Editing a nanobody against a bacterial nucleotidyl transferase domain protein

The target was a bacterial polymerase nucleotidyl transferase domain-containing protein, or possibly one domain of it: MKVNGTLAISDGALEAFCRKWKIQEFALFGSVLRDDFGPDSDVDVLVSFQPGAEWDLFDVVDMQNELATVFGRKVDLFDRGAVEQSRNPFRRRGILRNARVVYARG

The starting binder was a 117-residue nanobody: QVQLVESGGGLVQPGGSLRLSCAASRSIAGVNIVGWYRQAPGKERESVASHSPGRPPRYADSVKGRFTISRDNAKNTVYLQMNSLKPEDTAVYYCTTFAFGPFFDSWGQGTQVTVSS

Backbone model:
């Protein structure tokens, strides 16, 4: 799929990642959705997990490394549940309102 | 935001021990995942140890049996006890209270561990 004017990713690779890590919903936010996204910009990703997923620090690092291969650049992974529990309303609104869902399990 | 300050690194001989500390700026009692990772020059970051309440700690195979992660919620501190150190353990060590979320500023500055004769 075409993410923006300069970035495209494999739908198959994204789907395989989301199935492997029990992703319920995978969304993009931040500069990747704006015209100030540059060659050195990180990709900000917001995910929710299926019930019963139990991941640890090793898993989070593995997810980010695998996503770096899918996107061809560094990926910062964010948990939707943790963002929704944030006491910082500016950050919560800025992330959740501007996220674009690119994978959801039906 | 949570700020993390790592300390306790240094230069030690092979076979030596170090105890790393990670001071958090606010309570970690409710934080599910705490852990340590390291990065050596020219290598990717490697998860070293992870601790979650109610579950046994998890370690990288390369450090299992030699390293022990612990936390003291009363002191808002995470520890990594490193015994039987090897030159291959030389790296900058980072702690995190990562919980899949907005801890963008919670990544620590790191502490250098150098194991050399």
């Amino acid at each position: 799929m075409k993410v923006n004017g300069t970035l495209a990713i494999s739908d198959g690779a994204l789907e395989a990642f989301c199935r492997k890590w029990k992703i319920q919903e995978f969304a993009l936010f931040g500069s990747v959705l704006r015209d100030d996204f540059g060659p050195d910009s990180d990709v900000d990703v917001l995910v929710s997990f299926q019930p019963g997923a139990e991941w640890d620090l090793f898993d989070v690092v593995d997810m980010q490394n695998e996503l770096a291969t899918v996107f061809g650049r560094k990926v910062d992974l964010f948990d939707r549940g943790a963002v929704e529990q944030s006491r910082n309303p500016f950050r919560r609104r800025g992330i959740l309102r501007n996220a674009r869902v690119v994978y959801a399990r039906g | 935001q949570v700020q993390l300050v790592e300390s306790g690194g240094g230069l030690v001989q092979p076979g030596g021990s170090l105890r790393l500390s990670c001071a958090a700026s606010r309570s970690i009692a409710g934080v599910n995942i705490v852990g340590w990772y390291r990065q050596a020059p020219g290598k990717e970051r490697e998860s070293v140890a992870s601790h979650s309440p109610g579950r046994p700690p998890r370690y990288a195979d390369s450090v299992k049996g030699r390293f022990t992660i612990s936390r003291d919620n009363a002191k808002n501190t995470v520890y990594l006890q490193m015994n039987s150190l090897k030159p291959e353990d030389t790296a900058v060590y980072y702690c995190t209270t990562f919980a899949f979320g907005p801890f963008f500023d919670s990544w620590g500055q790191g502490t250098q561990v150098t194991v050399s004769s």

The site included target Leu57 and Phe58, both helical, and the adjoining loop residue Asp56. The binder's CDR1, CDR2 and framework gathered there, while CDR3 reached across to target residues including Phe49, Phe78 and Asp79. Numbering is sequential along each chain and follows no antibody scheme.

Every structure and binding effect here was computed, not measured. Each variant was made from the best design so far, called the parent sequence, and its edits were carried forward only if it improved on that parent.

1. Ile33Val shortened a CDR1 side chain that rested against target Asp56. The complex was predicted to form about as readily as before, so the edit was not kept. Val33 had no lasting contact, the pose shifted, and binder Phe100 left target Phe49 and Asp79. The contacts did not explain why these losses cost so little.

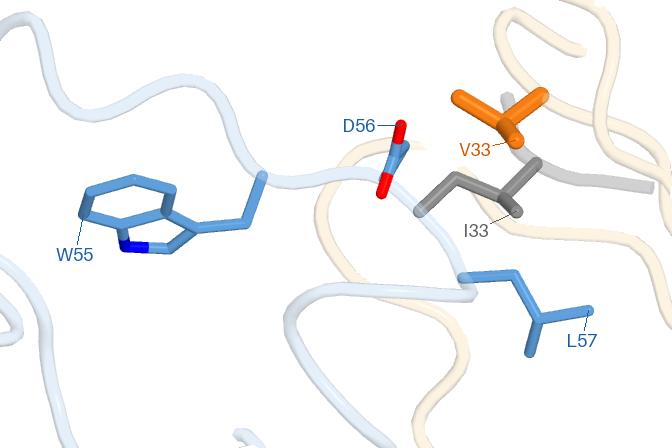
Ile33Val near target Trp55, Asp56 and Leu57, with the old side chain gray, the new one orange and target residues blue. These views use one predicted model apiece and draw its polar contacts as dashes; only those that persist from model to model count as bonds in the text.

2. Gly35Tyr put a ring at a CDR1 position that only grazed target Leu57. According to the prediction, this made the binder worse at holding the target. No reliable pose emerged, but one plausible reading is that tyrosine needed more room than was available.

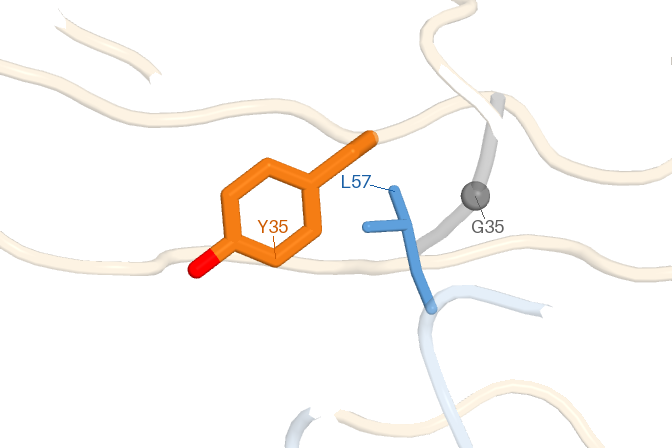
Gly35Tyr beside target Leu57.

3. Ser50Thr and Phe98Leu came together. Ser50 in CDR2 had hydrogen-bonded to the backbone of target Leu57 and leaned on Phe58, while Phe98 in CDR3 had no consistent partner. The variant was computed to bind less tightly than the parent sequence. Its placement was uncertain, and neither edit could be blamed separately.

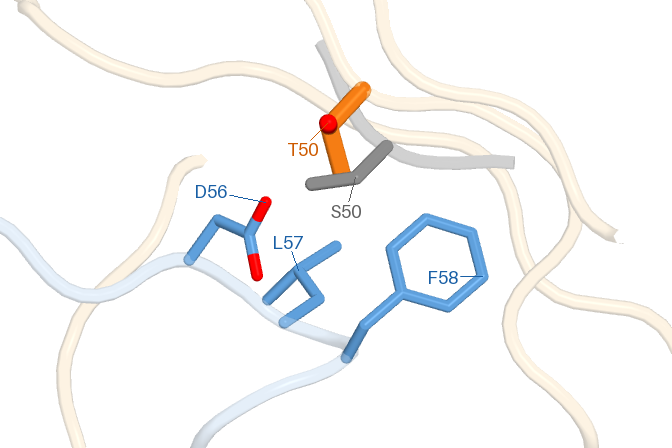
Ser50Thr with target Asp56, Leu57 and Phe58.

4. Gly101Lys added a long, positive side chain where CDR3 brushed target Phe78, Asp79 and Ala82. The complex was predicted to form more readily, and this became the parent sequence. Lys101 only skimmed target Asp76 and Phe78, but the pose moved: binder Arg55 gained salt bridges to target Asp56 and Asp59, and binder Ala99 settled against that same Asp56. The benefit may therefore have been indirect, perhaps from reshaping a flexible loop.

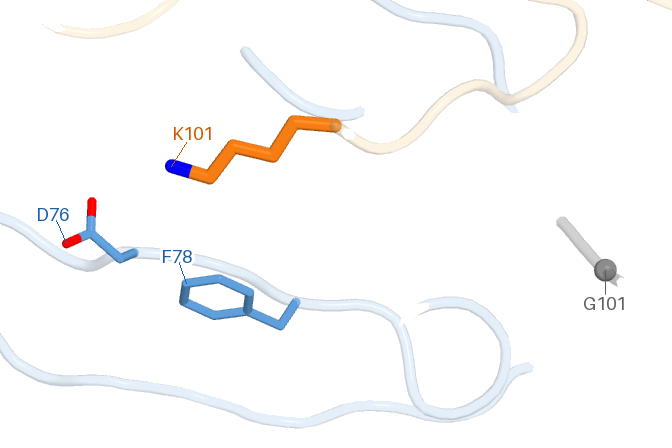
Gly101Lys near target Asp76 and Phe78, with the old binder laid onto the new pose.

5. Arg58Tyr replaced a CDR2 arginine that lay against target Asp56 and Phe58 and formed salt bridges with Asp56, Asp59 and Asp62. The prediction made the binder far worse at holding the target, with no dependable pose. Tyrosine can pack but has no positive charge, which this acidic cluster probably needed.

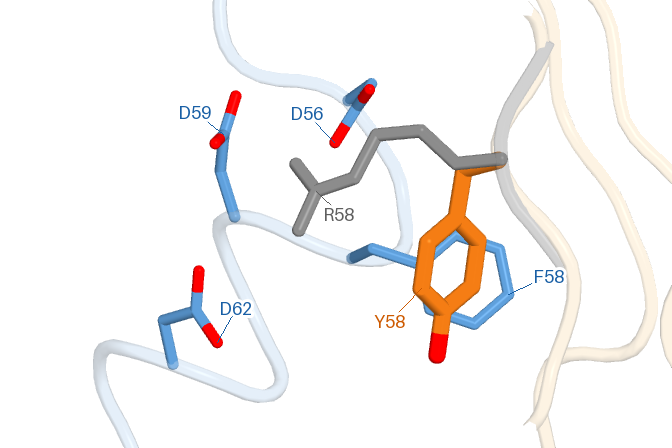
Arg58Tyr laid onto the earlier pose, with target Asp56, Phe58, Asp59 and Asp62.

6. Lys101Tyr and Asp105Val both changed CDR3. Lys101 had lightly touched target Asp76 and Phe78, while Asp105 had sat against target Ser86, hydrogen-bonding to it and to the backbone of Arg87 and Asn88. Modelled binding was far weaker than for the parent sequence. The binder could not be placed reliably. Valine's side chain cannot make those hydrogen bonds, a likely cost, though the edits were not separated here.

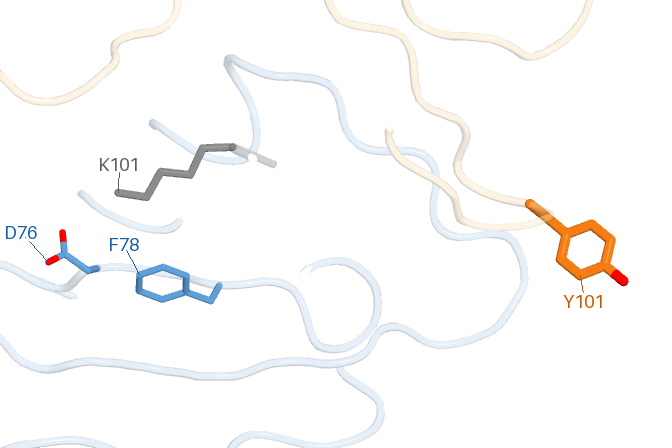
Lys101Tyr laid onto the earlier pose, with target Asp76 and Phe78.

7. Gly35Val returned to the CDR1 glycine that just reached target Leu57. The complex was predicted to form far less readily, and its geometry was unresolved. With both tyrosine and valine disfavored, the position seemed to need glycine's small size or backbone freedom.

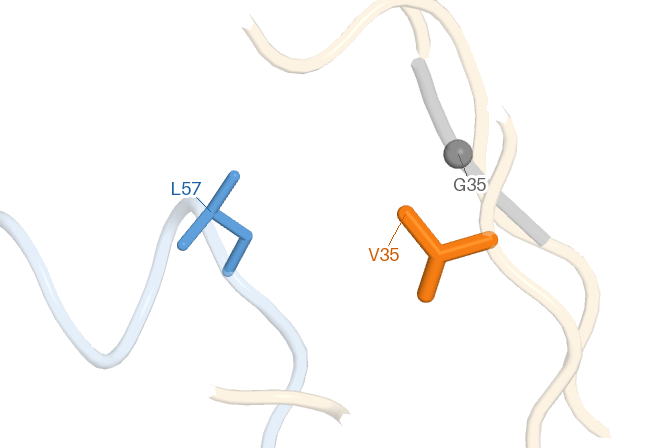
Gly35Val beside target Leu57.

8. Asp105Ser shortened and neutralized the CDR3 residue that hydrogen-bonded to target Ser86, Arg87 and Asn88. By the prediction, the binder became worse at holding the target. Ser105 found no stable partner, and binder Ala99 came away from target Asp56. Serine probably lacked the reach and charge to stand in for the carboxylate.

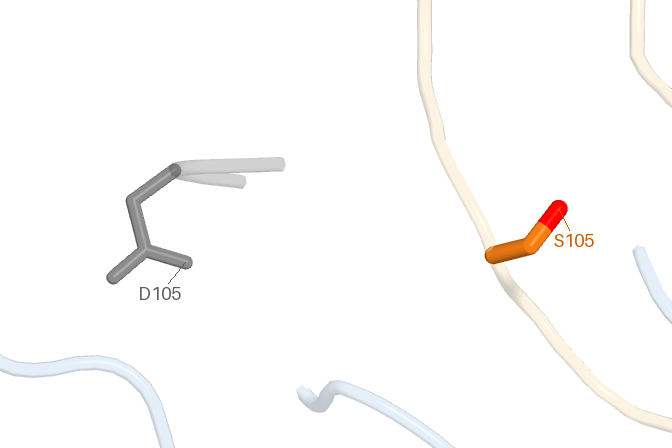
Asp105Ser with the old binder laid onto the new pose and no target residue close enough to draw.

9. Asp105Ile gave the same partner of target Ser86, Arg87 and Asn88 a branched hydrocarbon side chain. This variant was computed to bind far less tightly than the parent sequence. No trustworthy pose was found, consistent with this arrangement depending on polar contacts from binder position 105.

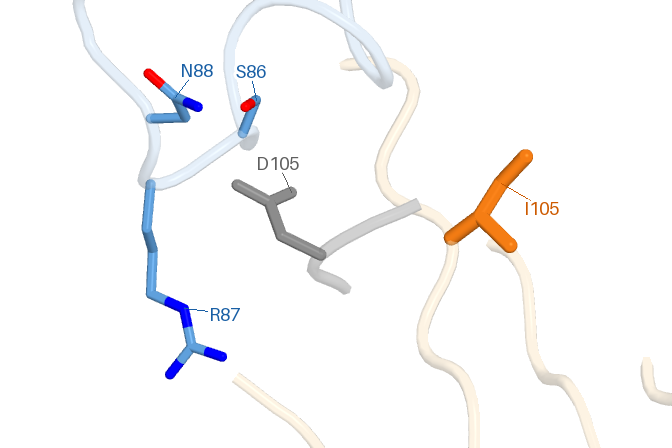
Asp105Ile laid onto the earlier pose, with target Ser86, Arg87 and Asn88.

10. Phe103Val trimmed a CDR3 ring nestled among target Phe78, Val83, Arg91 and Ile95. The complex was expected to form about as readily, and the parent sequence stayed. Val103 retained target Phe78 and Val83, and binder Phe104 picked up target Ile95, although binder Arg55 lost its bridge to target Asp59. The neighboring ring may have compensated.

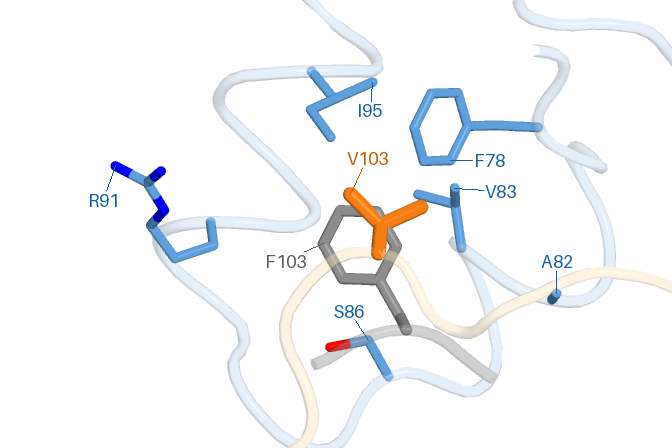
Phe103Val with target residues including Phe78, Val83, Arg91 and Ile95.

11. Phe100Glu put a charge where a CDR3 ring contacted target Phe49, Val60, Leu77 and Asp79. The prediction left the binder no better or worse at holding the target, so the edit was dropped. In a shifted pose, Glu100 hydrogen-bonded to target Ser86 and, through its backbone, Arg91. Binder Ile33 and Ser50 gained contacts with target Leu57, while binder Arg55 lost its salt bridges. One set of interactions apparently offset another.

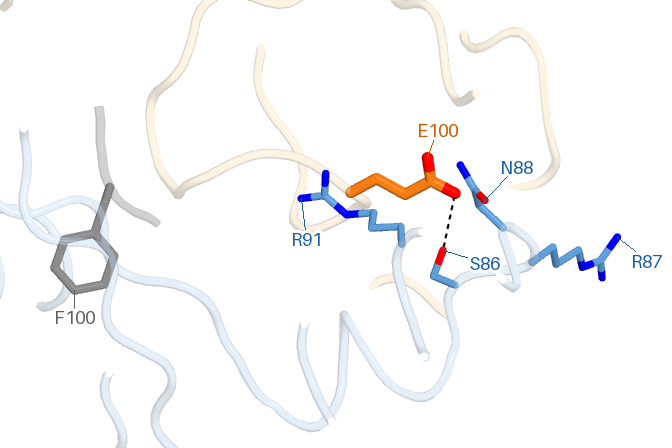
Phe100Glu near target Ser86, Arg87, Asn88 and Arg91, with the old binder laid onto the new pose.

12. Ser50Phe enlarged a CDR2 residue tucked against target Leu57 and Phe58. Predicted binding was far weaker than for the parent sequence. There was no reliable pose to inspect, but the ring probably crowded a spot where the target helix came close.

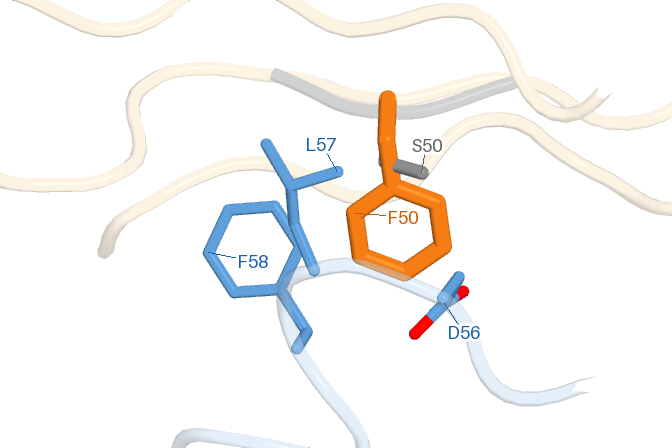
Ser50Phe laid onto the earlier pose, with target Asp56, Leu57 and Phe58.

13. Tyr59Ser removed a CDR2 ring in marginal contact with target Phe58. The complex was predicted to form less readily. Ser59 kept that faint contact, binder Ser50 gained a hydrogen bond to the backbone of target Leu57, and binder Arg55 lost its bridge to target Asp56. The tyrosine may have helped position CDR2.

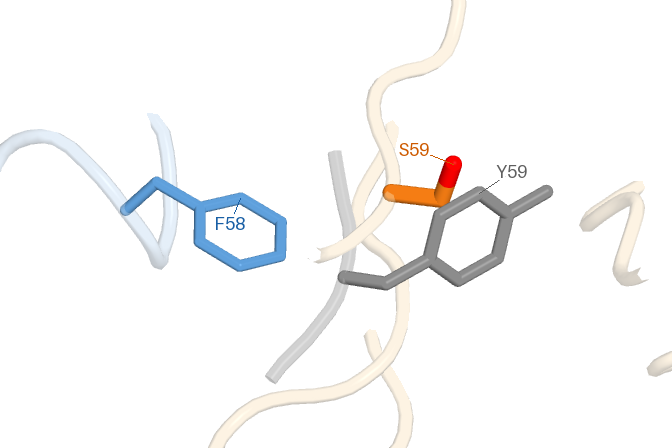
Tyr59Ser beside target Phe58.

14. Phe100Gln swapped the CDR3 ring lying on target Phe49, Val60, Leu77 and Asp79 for a neutral amide. According to the prediction, the binder held the target less well, and its pose was uncertain. Polarity alone could not explain this, since glutamate had been tolerated. Perhaps glutamine gave up the packing without securing glutamate's alternative contacts.

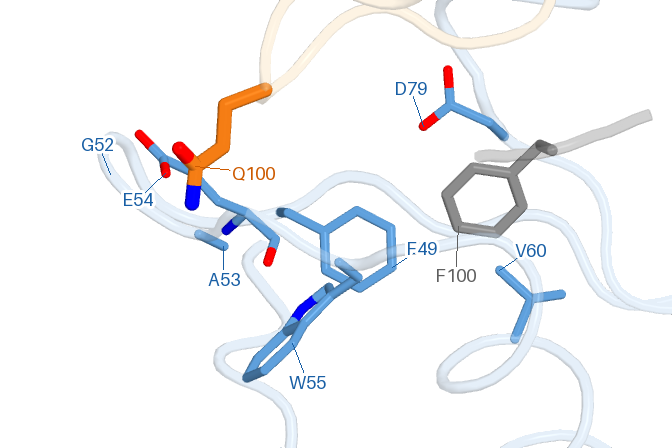
Phe100Gln laid onto the earlier pose, with target residues including Phe49, Trp55, Val60 and Asp79.

15. Ile33Ser and Asp105Val were combined. Ile33 in CDR1 had rested on target Asp56, and Asp105 in CDR3 had hydrogen-bonded to target Ser86, Arg87 and Asn88. The variant was computed to bind more tightly and became the parent sequence. The pose shifted, with Ser33 hydrogen-bonding to the backbone of target Leu57 and Val105 meeting target Val60. Binder Tyr37 gained target Phe58 and Val61, and binder Phe98 gained target Leu57, while binder Arg55 lost its aspartate bridges. Valine now faced a hydrophobic surface, which may explain the contrast with variants 6 and 9, but neither edit was tested alone.

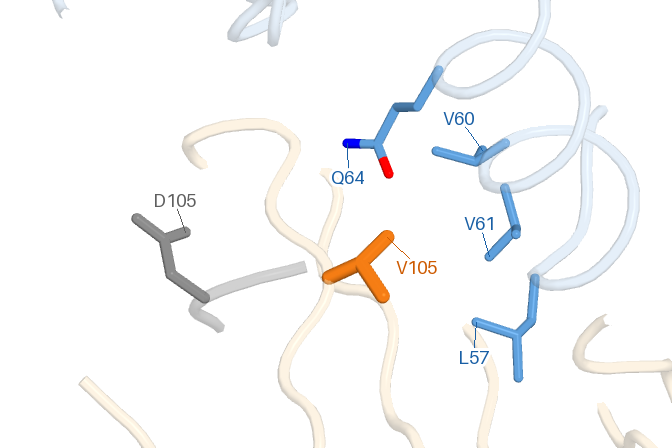
Asp105Val near target Leu57, Val60, Val61 and Gln64, with the old binder laid onto the new pose.

16. Lys101Tyr changed a CDR3 lysine that now only brushed target Ala82 and Gln85. The complex was predicted to form about as readily, so lysine stayed. Tyr101 lay against target Ala82, Gln85 and Ser86, suggesting that extra packing on this partly polar patch was worth little.

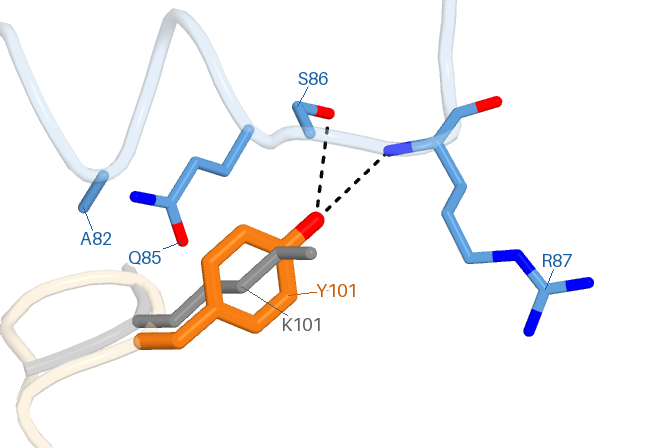
Lys101Tyr with target Ala82, Gln85, Ser86 and Arg87.

17. Thr96Gln and Phe98Ala altered CDR3 residues that both pressed on target Leu57, with Phe98 also reaching target Val60. The prediction made the binder worse at holding the target. Both new residues still met Leu57, but the pose moved, and despite new contacts elsewhere, binder Ser33 lost its hydrogen bond and binder Tyr37 left target Leu57 and Phe58. Either edit could have disturbed the fit around the helix.

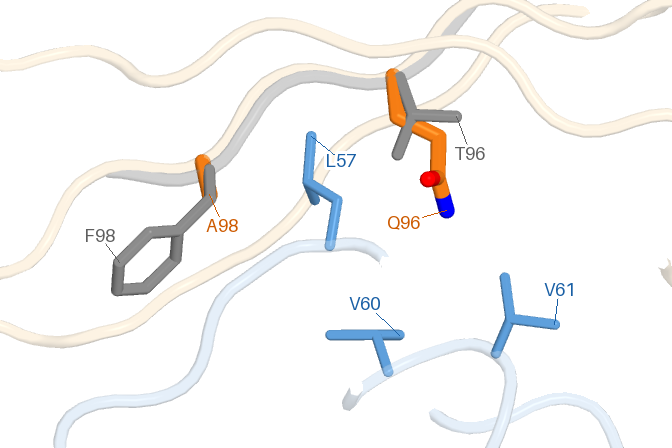
Thr96Gln and Phe98Ala near target Leu57, Val60 and Val61, with the old binder laid onto the new pose.

18. Pro102Thr replaced a CDR3 proline that by now had no persistent target contact. Modelled binding was tighter, and the variant became the parent sequence. Thr102 merely grazed target Ala82, so the contacts did not explain the gain. Releasing proline's backbone constraint may have let the loop settle better.

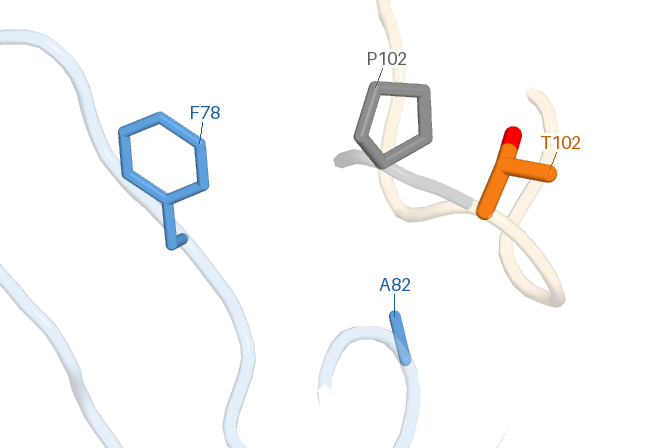
Pro102Thr near target Phe78 and Ala82.

19. Phe100Leu and Lys101Tyr were paired in CDR3, where Phe100 no longer had a regular partner and Lys101 skimmed target Ala82 and Gln85. The complex was predicted to form far less readily. Both new residues made only glancing contacts, and binder Ser33 lost its hold on target Leu57. Since Lys101Tyr alone had been neutral in the previous parent sequence, suspicion fell on Phe100Leu or the combination, possibly acting through loop shape.

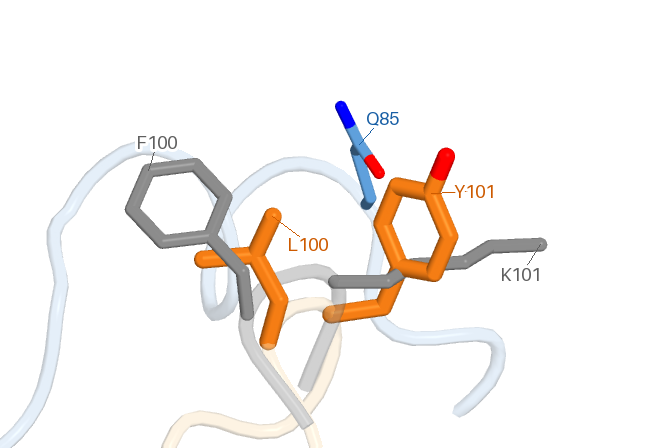
Phe100Leu and Lys101Tyr with target Gln85.

The best design was variant 18, carrying Ile33Ser, Gly101Lys, Pro102Thr and Asp105Val: QVQLVESGGGLVQPGGSLRLSCAASRSIAGVNSVGWYRQAPGKERESVASHSPGRPPRYADSVKGRFTISRDNAKNTVYLQMNSLKPEDTAVYYCTTFAFKTFFVSWGQGTQVTVSS

Its predicted binding was far better than that of the starting nanobody, though confidence in the modelled interface was only moderate.

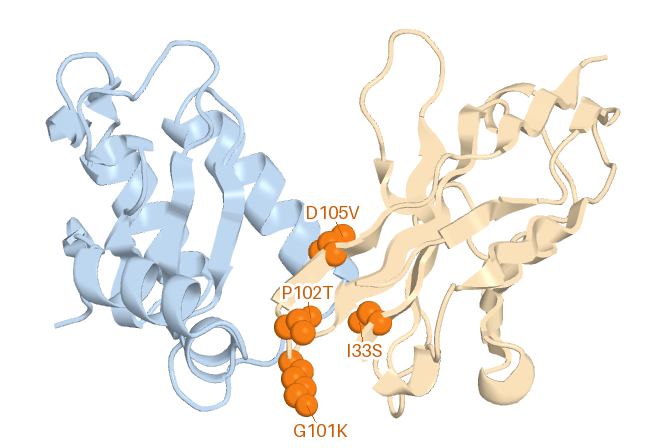
The whole final complex, with the target pale blue, the binder pale orange and side chains that differ from the start as orange spheres.

Overall, the predictions favored hydrophobic cover for the target's helical Leu57, Phe58, Val60 and Val61. Binder Tyr37, Phe98 and Trp107 supplied aromatic surfaces there, helped by Thr96 and Val105, while binder Phe103 lay on target Phe49, Val60, Leu77 and Asp79. Close to the helix they favored small binder residues: Gly35, Ser50 and, in company with Val105, a Ser33 that hydrogen-bonded to the target backbone. The acidic edge suited positive charge, above all binder Arg58 against target Asp56 and Asp59, with binder Arg55 pairing with target Glu54. Lys101 and Thr102 were preferred to glycine and proline in CDR3 despite little direct contact.

The predictions argued against adding bulk at binder positions 35 and 50, removing the charge at 58, shrinking Tyr59, or replacing Asp105 while it still hydrogen-bonded to the target unless other contacts took over. They also counseled care with binder Thr96, Phe98 and Phe100, where paired edits were accompanied by lost contacts around target Leu57.